The target is a phosphotransferase from Glycomyces.

Target sequence: MHDATRGSDLAGRYDVVCHHDPGPNNVVFQNGLPAAFIDFAEAAPGSRLEDVAYLAWTWSISSKESLPLPRQAEQVRIVADAYGLEPSERHALVDCILERQERNVRFWADFQARPETAPATTSQIADRIEWSRREHAYLFTHRDIFDLVLT

Starting binder, a 77-residue minibinder: MSKIKFDPNSSELSPEEGEELEEQYPEAVEIFLQGLAEGRPPSKSQLREQFPDYNQDELFRIMVFIIKKHRELKEAQ

Folding the sequences together gives this model.
């Protein structure tokens, strides 16, 4: 397949990837440091419980949602089943999600004090903080339903 | 071939449904597999933006299928 040369340069990968961005690159890519920093925070000793927490949070749990709460809980259980989580991992999953949501708030809030180093605009940072706090409150409020399907 | 319709009340896929999704949506499958191998699975919003024609049940089912397939491959050897 031929590149329709744009940005052609050695950094053309970044131009194409940003325009074409299929996932992790779309989240945090900025010359390395912010992306690497986020990777360290999120990938710290990658237990599969962290993977399930991320997927459950970003795929199934939503306060702004078209999916009814019982169906959200069922989807979280299905993800846990697909990963083969052990009972102790399932018991810890909601706490892990809540803790990760708190980490996300703190991570982005640190950039509000240093906006020139941030990998996102001030408006984007505020949106990410607000979203993380809203979803944390939602999960905290409804955690019994999620804990129940994970037993 | 067959017009297999996905059961909207199920979030899981049979092996046959999984193969059909791989044939219909090879880019989404590749993105999931790549993300899992890197320890950074894609978020729902990332895939919804890239594949706006998928409904949410299809995206979730693809994710579950790929998680299971990835796990089976790692455990088989």

All structures and binding outcomes here are computed predictions, and none is measured.

Relative to the starting design, the first trial, Leu47 to Val with Met63 to Leu, is predicted to bind better. Both positions keep their hydrophobic partners: 47 rests on target Trp59, and 63 on target Leu55 and Trp59. The binder shifts, and its Ser11 gains a hydrogen bond to target Asp81. The more compact side chains may seat better, though neither edit is isolated. This design becomes the current lead.

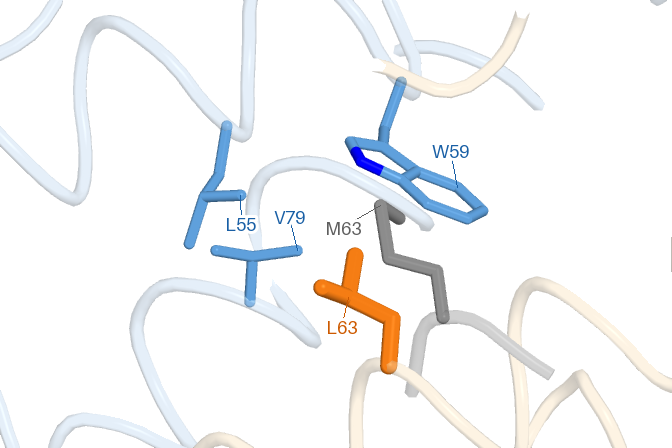
Met63 to Leu beside target Leu55, Trp59 and Val79, with the old side chain gray, the new one orange and target residues blue. These views use one predicted model apiece and draw its polar contacts as dashes; some don't hold up in repeat predictions, and the text doesn't count them.

Pro42 to Leu with Gln50 to Asn: predicted binding improves over the current lead. Position 42 keeps its backbone hydrogen bond to target Trp59, while Asn50 gives up the contact Gln50 made with target Phe29. In the shifted pose, binder Arg71 bonds to the backbone of target Asp81, and binder Asn9 and Ser11 lose their hydrogen bonds. These contacts do not readily explain the gain. Both edits carry forward.

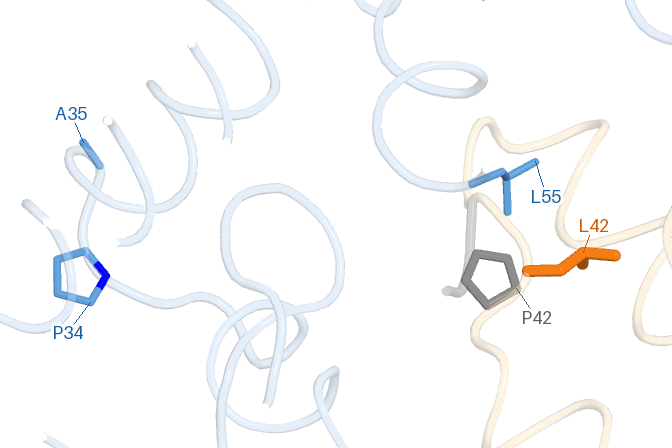
Pro42 to Leu, with target Pro34, Ala35 and Leu55.

With Arg40 to Gln and Arg71 to Lys, modelled binding comes out weaker than for the current lead. Gln40 removes a like-charge approach to target Arg13, which should help. However, binder Arg71 bonded to the backbone of target Asp81 and lay against Tyr83, and Lys71 only grazes that region. Arginine's broad, hydrogen-bonding tip may be what is missed. Neither edit is kept.

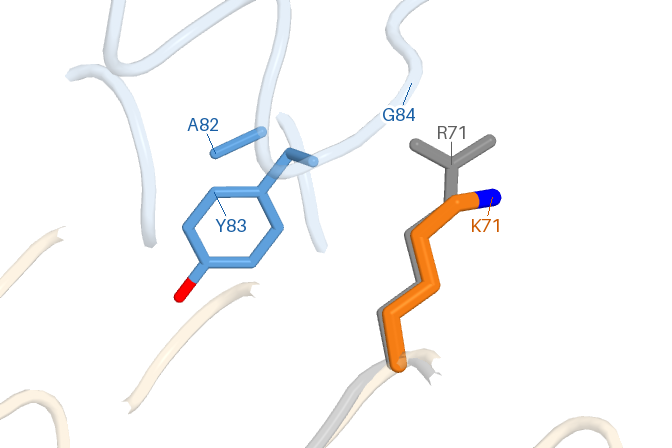
Arg71 to Lys near target Ala82, Tyr83 and Gly84, with the old binder laid onto the new pose.

The predicted interaction between the target and the variant with Glu12 to Ala and Ile67 to Met suffers badly. Binder Glu12 hardly reached the target. Ile67 sat against target Ala82 and Tyr83, and Met67 also extends to Leu55 and Val79, but the pose moves and binder Arg71 leaves Tyr83. Extra contacts may be a poor trade for isoleucine's fit. The current lead stays.

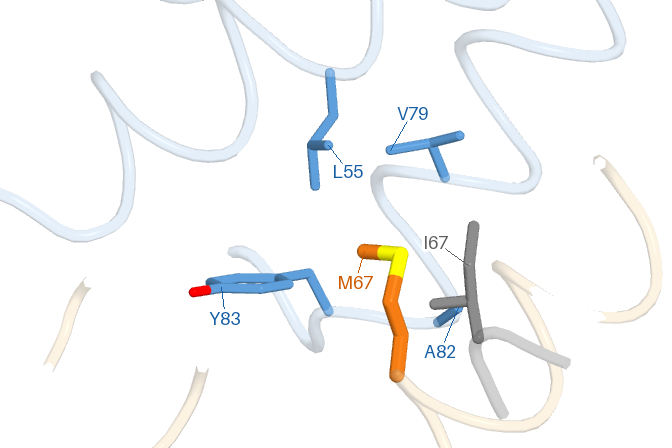
Ile67 to Met among target Leu55, Val79, Ala82 and Tyr83.

Relative to the current lead, Val47 to Ile, Phe60 to Leu and Leu63 to Ile together are predicted to bind far worse. Positions 47 and 63 still meet target Trp59. Binder Phe60 spanned target Trp59, Gln75, Ile78 and Val79, whereas Leu60 holds only Gln75, and the hydrogen bonds from binder Leu42 and Arg71 disappear. Losing the ring is the likeliest cause. The edits are dropped.

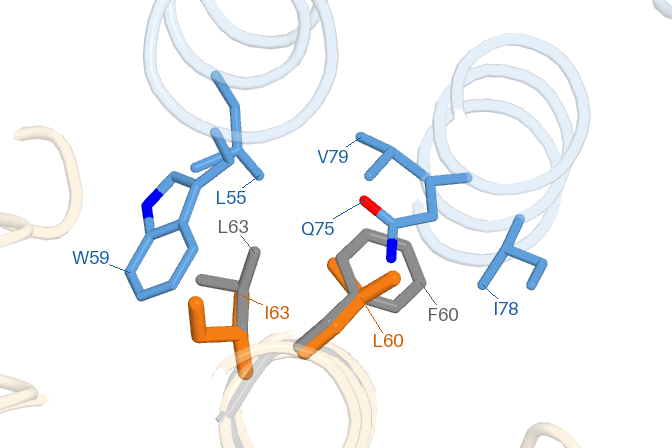
Phe60 to Leu and Leu63 to Ile near target Leu55, Trp59, Gln75, Ile78 and Val79, with the old binder laid onto the new pose.

Leu42 to Pro with Val47 to Leu: predicted binding holds steady versus the current lead. The bond from 42 to target Trp59 uses the backbone and survives, and Leu47 meets that ring as valine did. Binder Pro41 and Leu63 pick up target Leu55, and Lys44 bonds to the backbone of target Thr58, without net benefit. These reversions suggest that Leu42 and Val47 matter little to the earlier gains. The current lead is unchanged.

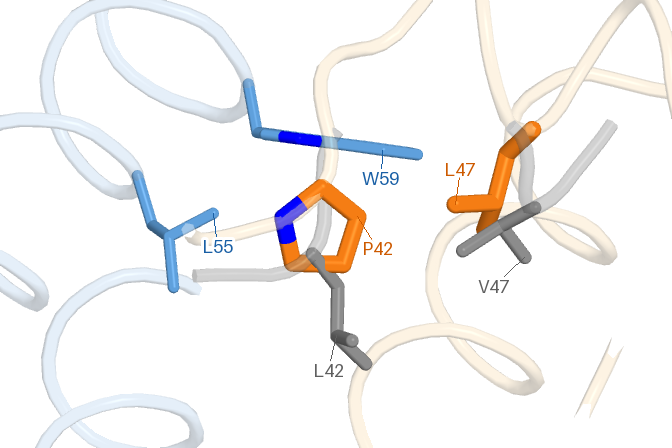
Leu42 to Pro and Val47 to Leu, with target Leu55 and Trp59.

With Pro41 to His, Ile67 to Gly and Lys68 to Asn, computed binding comes out far weaker than for the current lead. His41 trades proline's contact with target Tyr54 for a hydrogen bond to Asp51, and Asn68 still touches target Ala82. Gly67 has no side chain to cover target Ala82 and Tyr83, and glycine also tends to destabilize helices. The pose shifts and binder Leu42 loses its backbone bond. No edit is kept.

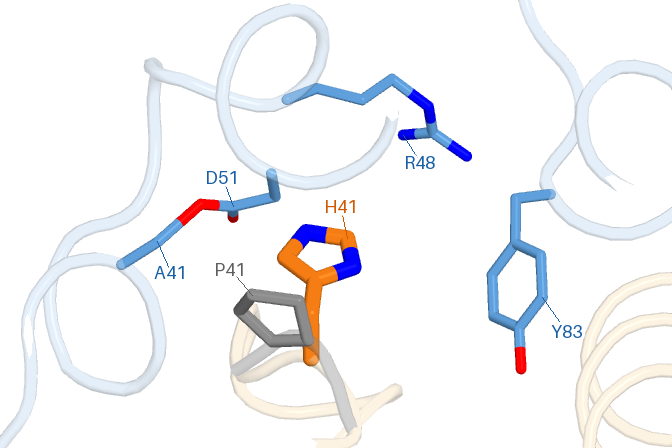
Pro41 to His near target Arg48, Asp51 and Tyr83, with the old binder laid onto the new pose.

The predicted interaction between the target and the variant with Ser11 to Thr, Gly39 to Tyr and Leu42 to Pro benefits. Tyr39 lays a ring against target Gly46, Ser47 and Asp51, where glycine offered almost nothing. Thr11 remains peripheral, and Pro42 keeps the backbone bond. The contacts with target Leu55 and Thr58 seen in the earlier Pro42 trial return. The added surface may help, but the credit is shared. This becomes the current lead.

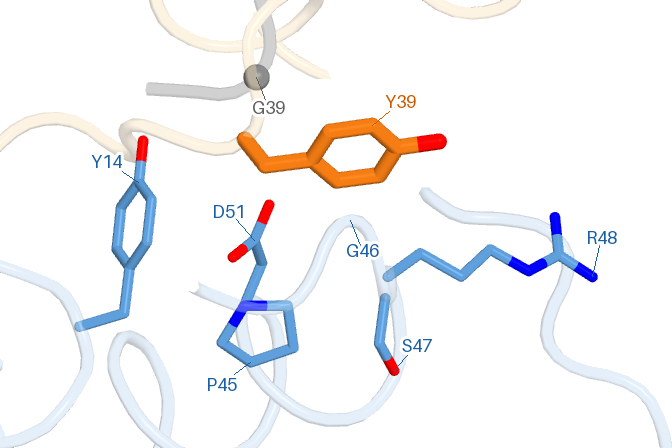
Gly39 to Tyr beside target Gly46, Ser47, Arg48 and Asp51.

Relative to the current lead, Arg40 to Lys with Lys44 to Leu is expected to bind about the same. Either side chain at 40 only brushes target Asp51. Leu44 cannot make lysine's hydrogen bond to the backbone of target Thr58 but still lies on Trp59, so that bond appears dispensable. The current lead stands.

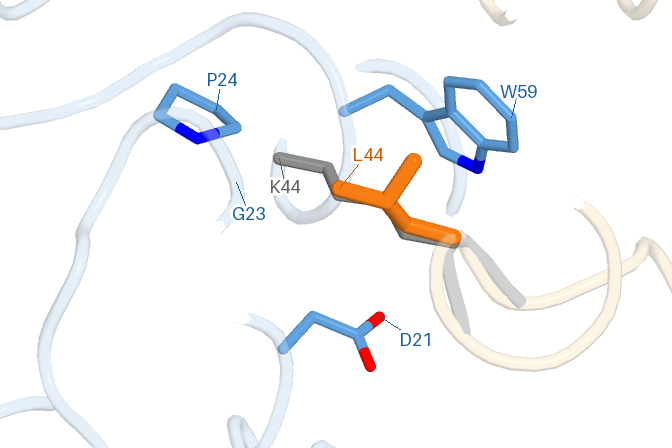
Lys44 to Leu near target Asp21, Gly23, Pro24 and Trp59, with the old binder laid onto the new pose.

Lys44 to Trp with Val47 to Ile: modelled binding holds steady versus the current lead. Trp44 gives up the bond to target Thr58 and covers Gly23 and Pro24 as well as Trp59, on which Ile47 also rests. As the pose moves, binder Ser45 and Gln56 gain hydrogen bonds, but binder Leu59 leaves target Trp59. Gains and losses may cancel, and the edits are set aside.

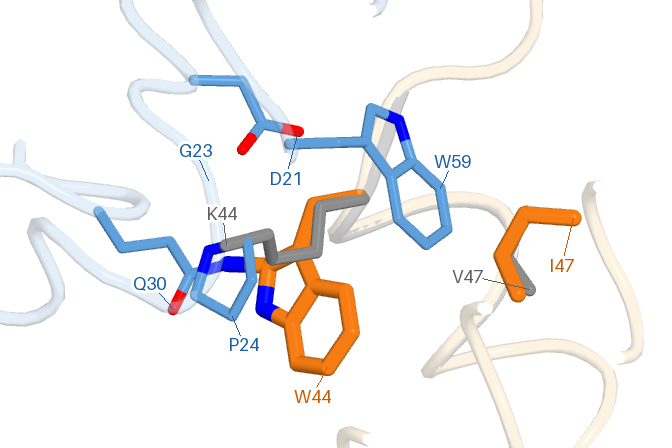
Lys44 to Trp and Val47 to Ile near target Gly23, Pro24 and Trp59, with the old binder laid onto the new pose.

With Tyr39 to Gly and Lys44 to Leu, predicted binding comes out about equal to the current lead. Gly39 loses the ring's packing on target Gly46, Ser47 and Asp51, and Leu44 again keeps only Trp59. Binder Arg71 gains a bond to the backbone of target Ala82, which may compensate. The result cautions against crediting Tyr39 alone for the earlier gain. The current lead keeps Tyr39 and Lys44.

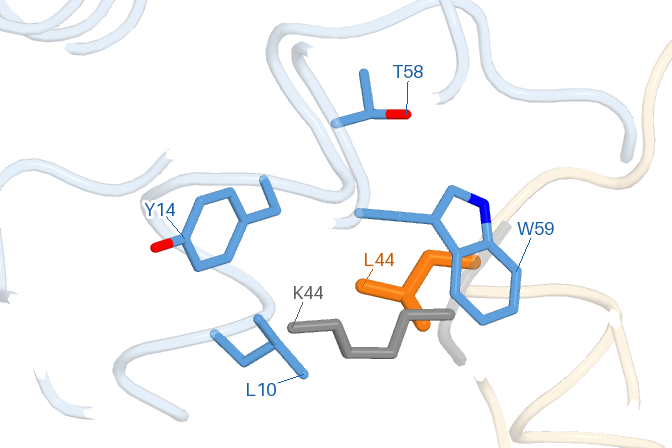
Lys44 to Leu, with target Thr58 and Trp59.

The computed interaction between the target and the variant with Ser45 to Leu and Val47 to Ile is essentially unaffected. Ser45 only skimmed target Asp21, and Leu45 finds no lasting partner. Ile47 sits on target Trp59 as valine and leucine do, suggesting that any of these aliphatic side chains serves. Neither edit is adopted.

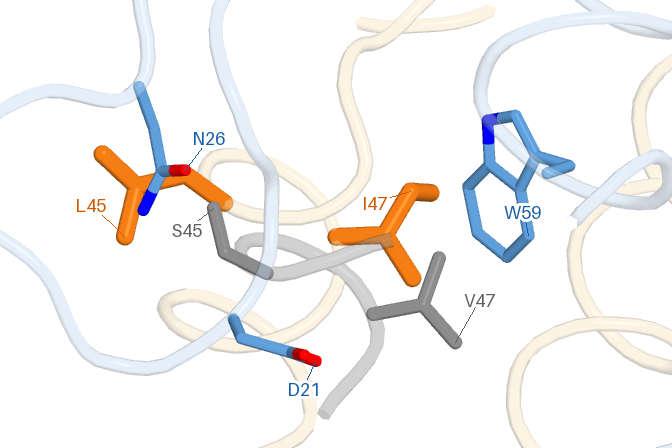
Ser45 to Leu and Val47 to Ile, with target Asp21, Asn26 and Trp59.

Relative to the current lead, Arg40 to Tyr, Pro41 to Phe and Ser43 to Asn together are predicted to bind far worse. Positions 40 and 43 make little contact before or after. Pro41 fitted against target Asp51, Tyr54 and Leu55, and Phe41 exchanges Tyr54 for Tyr83. The binder moves, pulling its Tyr39 off target Ser47 and Asp51. Proline's small, rigid ring may hold this loop in place. The edits are discarded.

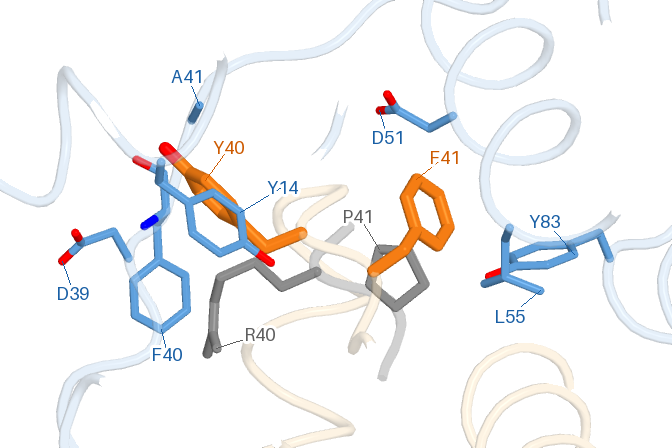
Pro41 to Phe and Arg40 to Tyr near target Asp51, Leu55 and Tyr83.

Asp57 to Glu with Ile67 to Arg: predicted binding deteriorates sharply versus the current lead. Glu57 preserves the salt bridge to target Arg71. Arg67 adds one to target Asp51 and touches Leu55 and Tyr83, but leaves Ala82. Binder Tyr39 loses packing and Pro42 loses its backbone bond. A long, charged side chain seems a poor substitute for isoleucine on this hydrophobic patch. The current lead remains.

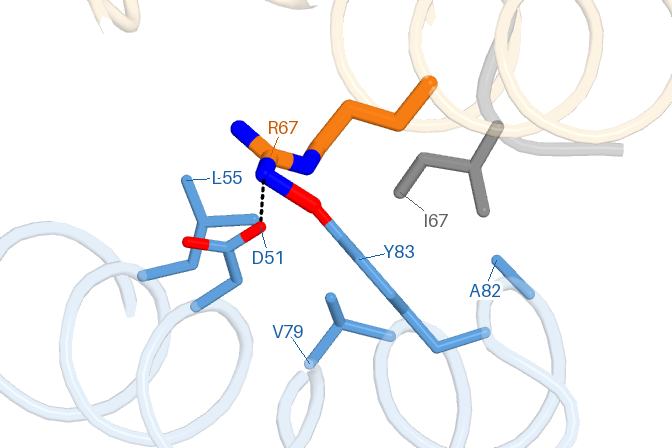
Ile67 to Arg among target Asp51, Leu55, Val79, Ala82 and Tyr83.

With Pro41 to Arg and Ser43 to Leu, modelled binding comes out weaker than for the current lead. Arg41 forms a salt bridge with target Asp51, but leaves Leu55 and approaches the like-charged Arg100. Leu43 gains packing on target Tyr54. Binder Tyr39 again loses contacts, and Pro42 its hydrogen bond, consistent with proline at 41 shaping the loop. Both edits are dropped.

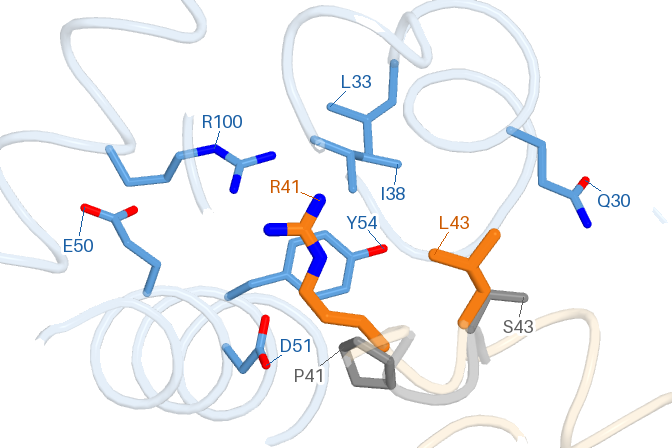
Pro41 to Arg and Ser43 to Leu near target Asp51, Tyr54 and Arg100, with the old binder laid onto the new pose.

The predicted interaction between the target and the variant with Leu59 to Met and Leu63 to Phe suffers. The partners are unchanged: target Trp59 for both, plus Leu55 for position 63. Yet the pose shifts, and binder Tyr39 and Pro41 lose target Asp51. The different shapes may seat the helix less well, though the contacts do not show which edit is responsible. Both leucines stay.

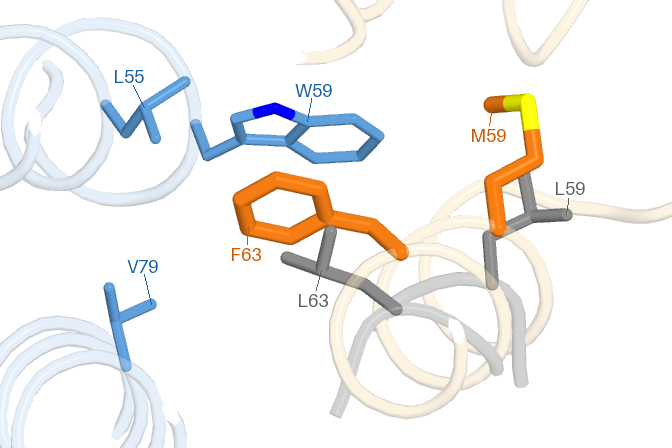
Leu63 to Phe and Leu59 to Met against target Leu55, Trp59 and Val79.

Relative to the current lead, Tyr39 to Leu with Phe60 to Ile is expected to bind far worse. Leu39 only grazes target Ser47 and Asp51. Ile60 keeps target Trp59 and Gln75 but misses Ile78 and Val79, and binder Lys44 and Arg71 lose their hydrogen bonds. Since removing Tyr39 was tolerated earlier, the missing Phe60 ring is the stronger suspect. Neither edit is kept.

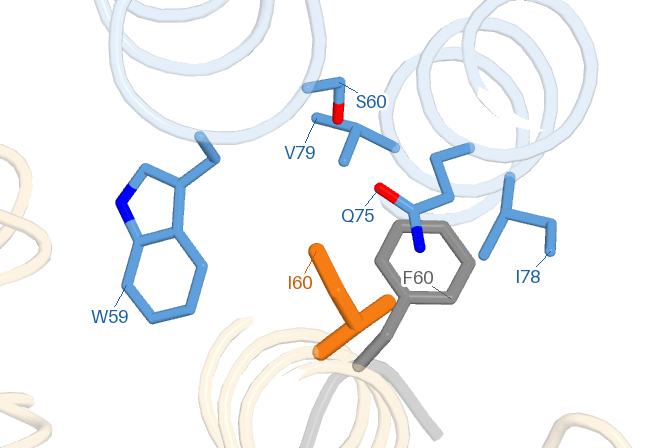
Phe60 to Ile among target Trp59, Gln75, Ile78 and Val79.

Ser43 to Met with Gln56 to Trp: computed binding holds steady versus the current lead. Met43 stays at the fringe, as serine did. Trp56 packs on target Trp59, which glutamine hardly reached, while binder Lys44 loses its bond to target Thr58. Extra bulk here appears to add little, and the current lead is retained.

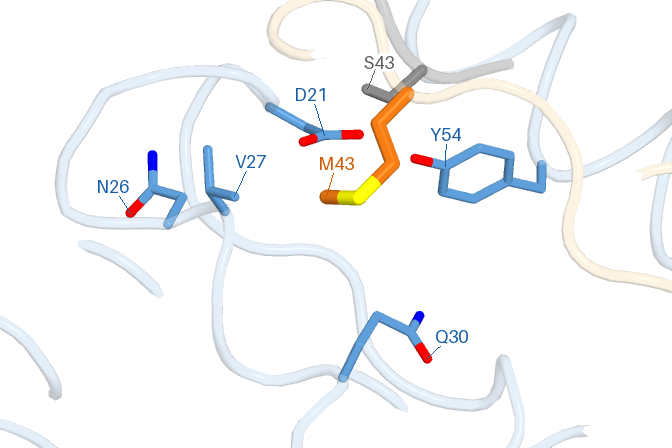
Ser43 to Met, with target Asp21, Gln30 and Tyr54.

With Ile67 to Phe and Lys68 to Arg, predicted binding comes out far weaker than for the current lead. Arg68 touches target Ala82 as lysine did, and Phe67 adds target Leu55 to Ala82 and Tyr83. The binder shifts, costing its Tyr39 and Pro41 some of their packing. Hydrophobicity alone seems insufficient at 67, where isoleucine's shape may set the pose. The edits are not kept.

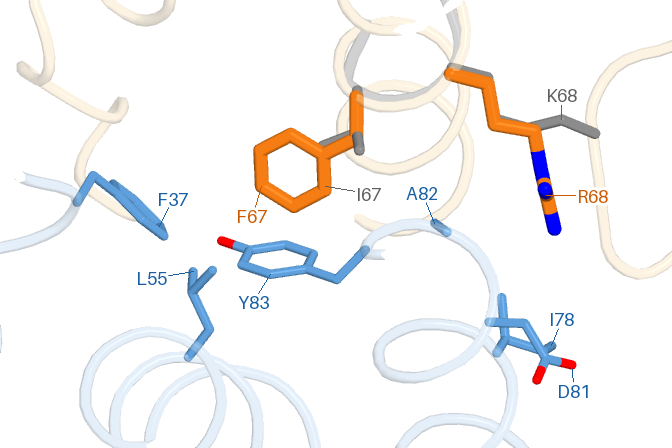
Ile67 to Phe and Lys68 to Arg near target Leu55, Ala82 and Tyr83, with the old binder laid onto the new pose.

The best design overall comes from the eighth trial and carries Ser11 to Thr, Gly39 to Tyr, Leu47 to Val, Gln50 to Asn and Met63 to Leu. It is predicted to bind far better than the start, with a confidently modelled interface.

Final sequence: MSKIKFDPNSTELSPEEGEELEEQYPEAVEIFLQGLAEYRPPSKSQVRENFPDYNQDELFRILVFIIKKHRELKEAQ

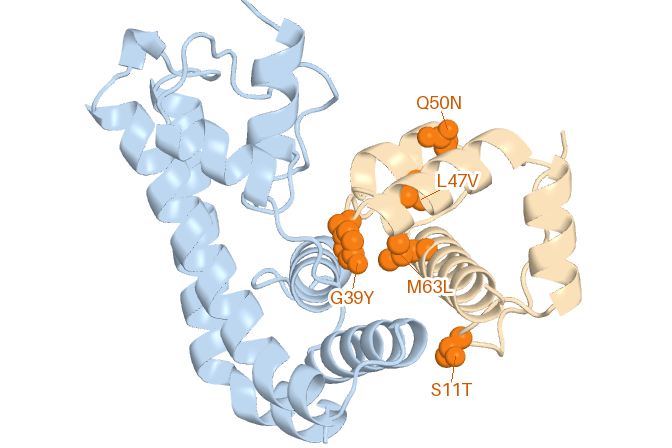
The final complex, with the target pale blue, the binder pale orange and side chains that differ from the start as orange spheres.

The predictions favor a closely fitted hydrophobic face over target Leu55, Trp59, Ile78, Val79, Ala82 and Tyr83. On the binder, that means an aromatic Phe60 reaching from target Trp59 to Val79, leucines at 59 and 63, and a compact, branched Ile67, with Val64 resting on target Ile78. Pro41 suits the loop beside target Tyr54 and Leu55. Around this core, binder Pro42 supplies a backbone hydrogen bond, Asp57 pairs with target Arg71, and binder Arg71 reaches the backbone of target Asp81.

Binder position 47 accepts valine, leucine or isoleucine, and 44 accepts lysine, leucine or tryptophan, all resting on target Trp59. Tyr39 adds surface but appears optional. The predictions disfavor aliphatic replacements for Phe60, glycine or longer side chains at 67, bulkier residues at 41 and lysine at 71, although each was tried only alongside other edits. New salt bridges to target Asp51 do not rescue predicted binding when the surrounding fit is disturbed.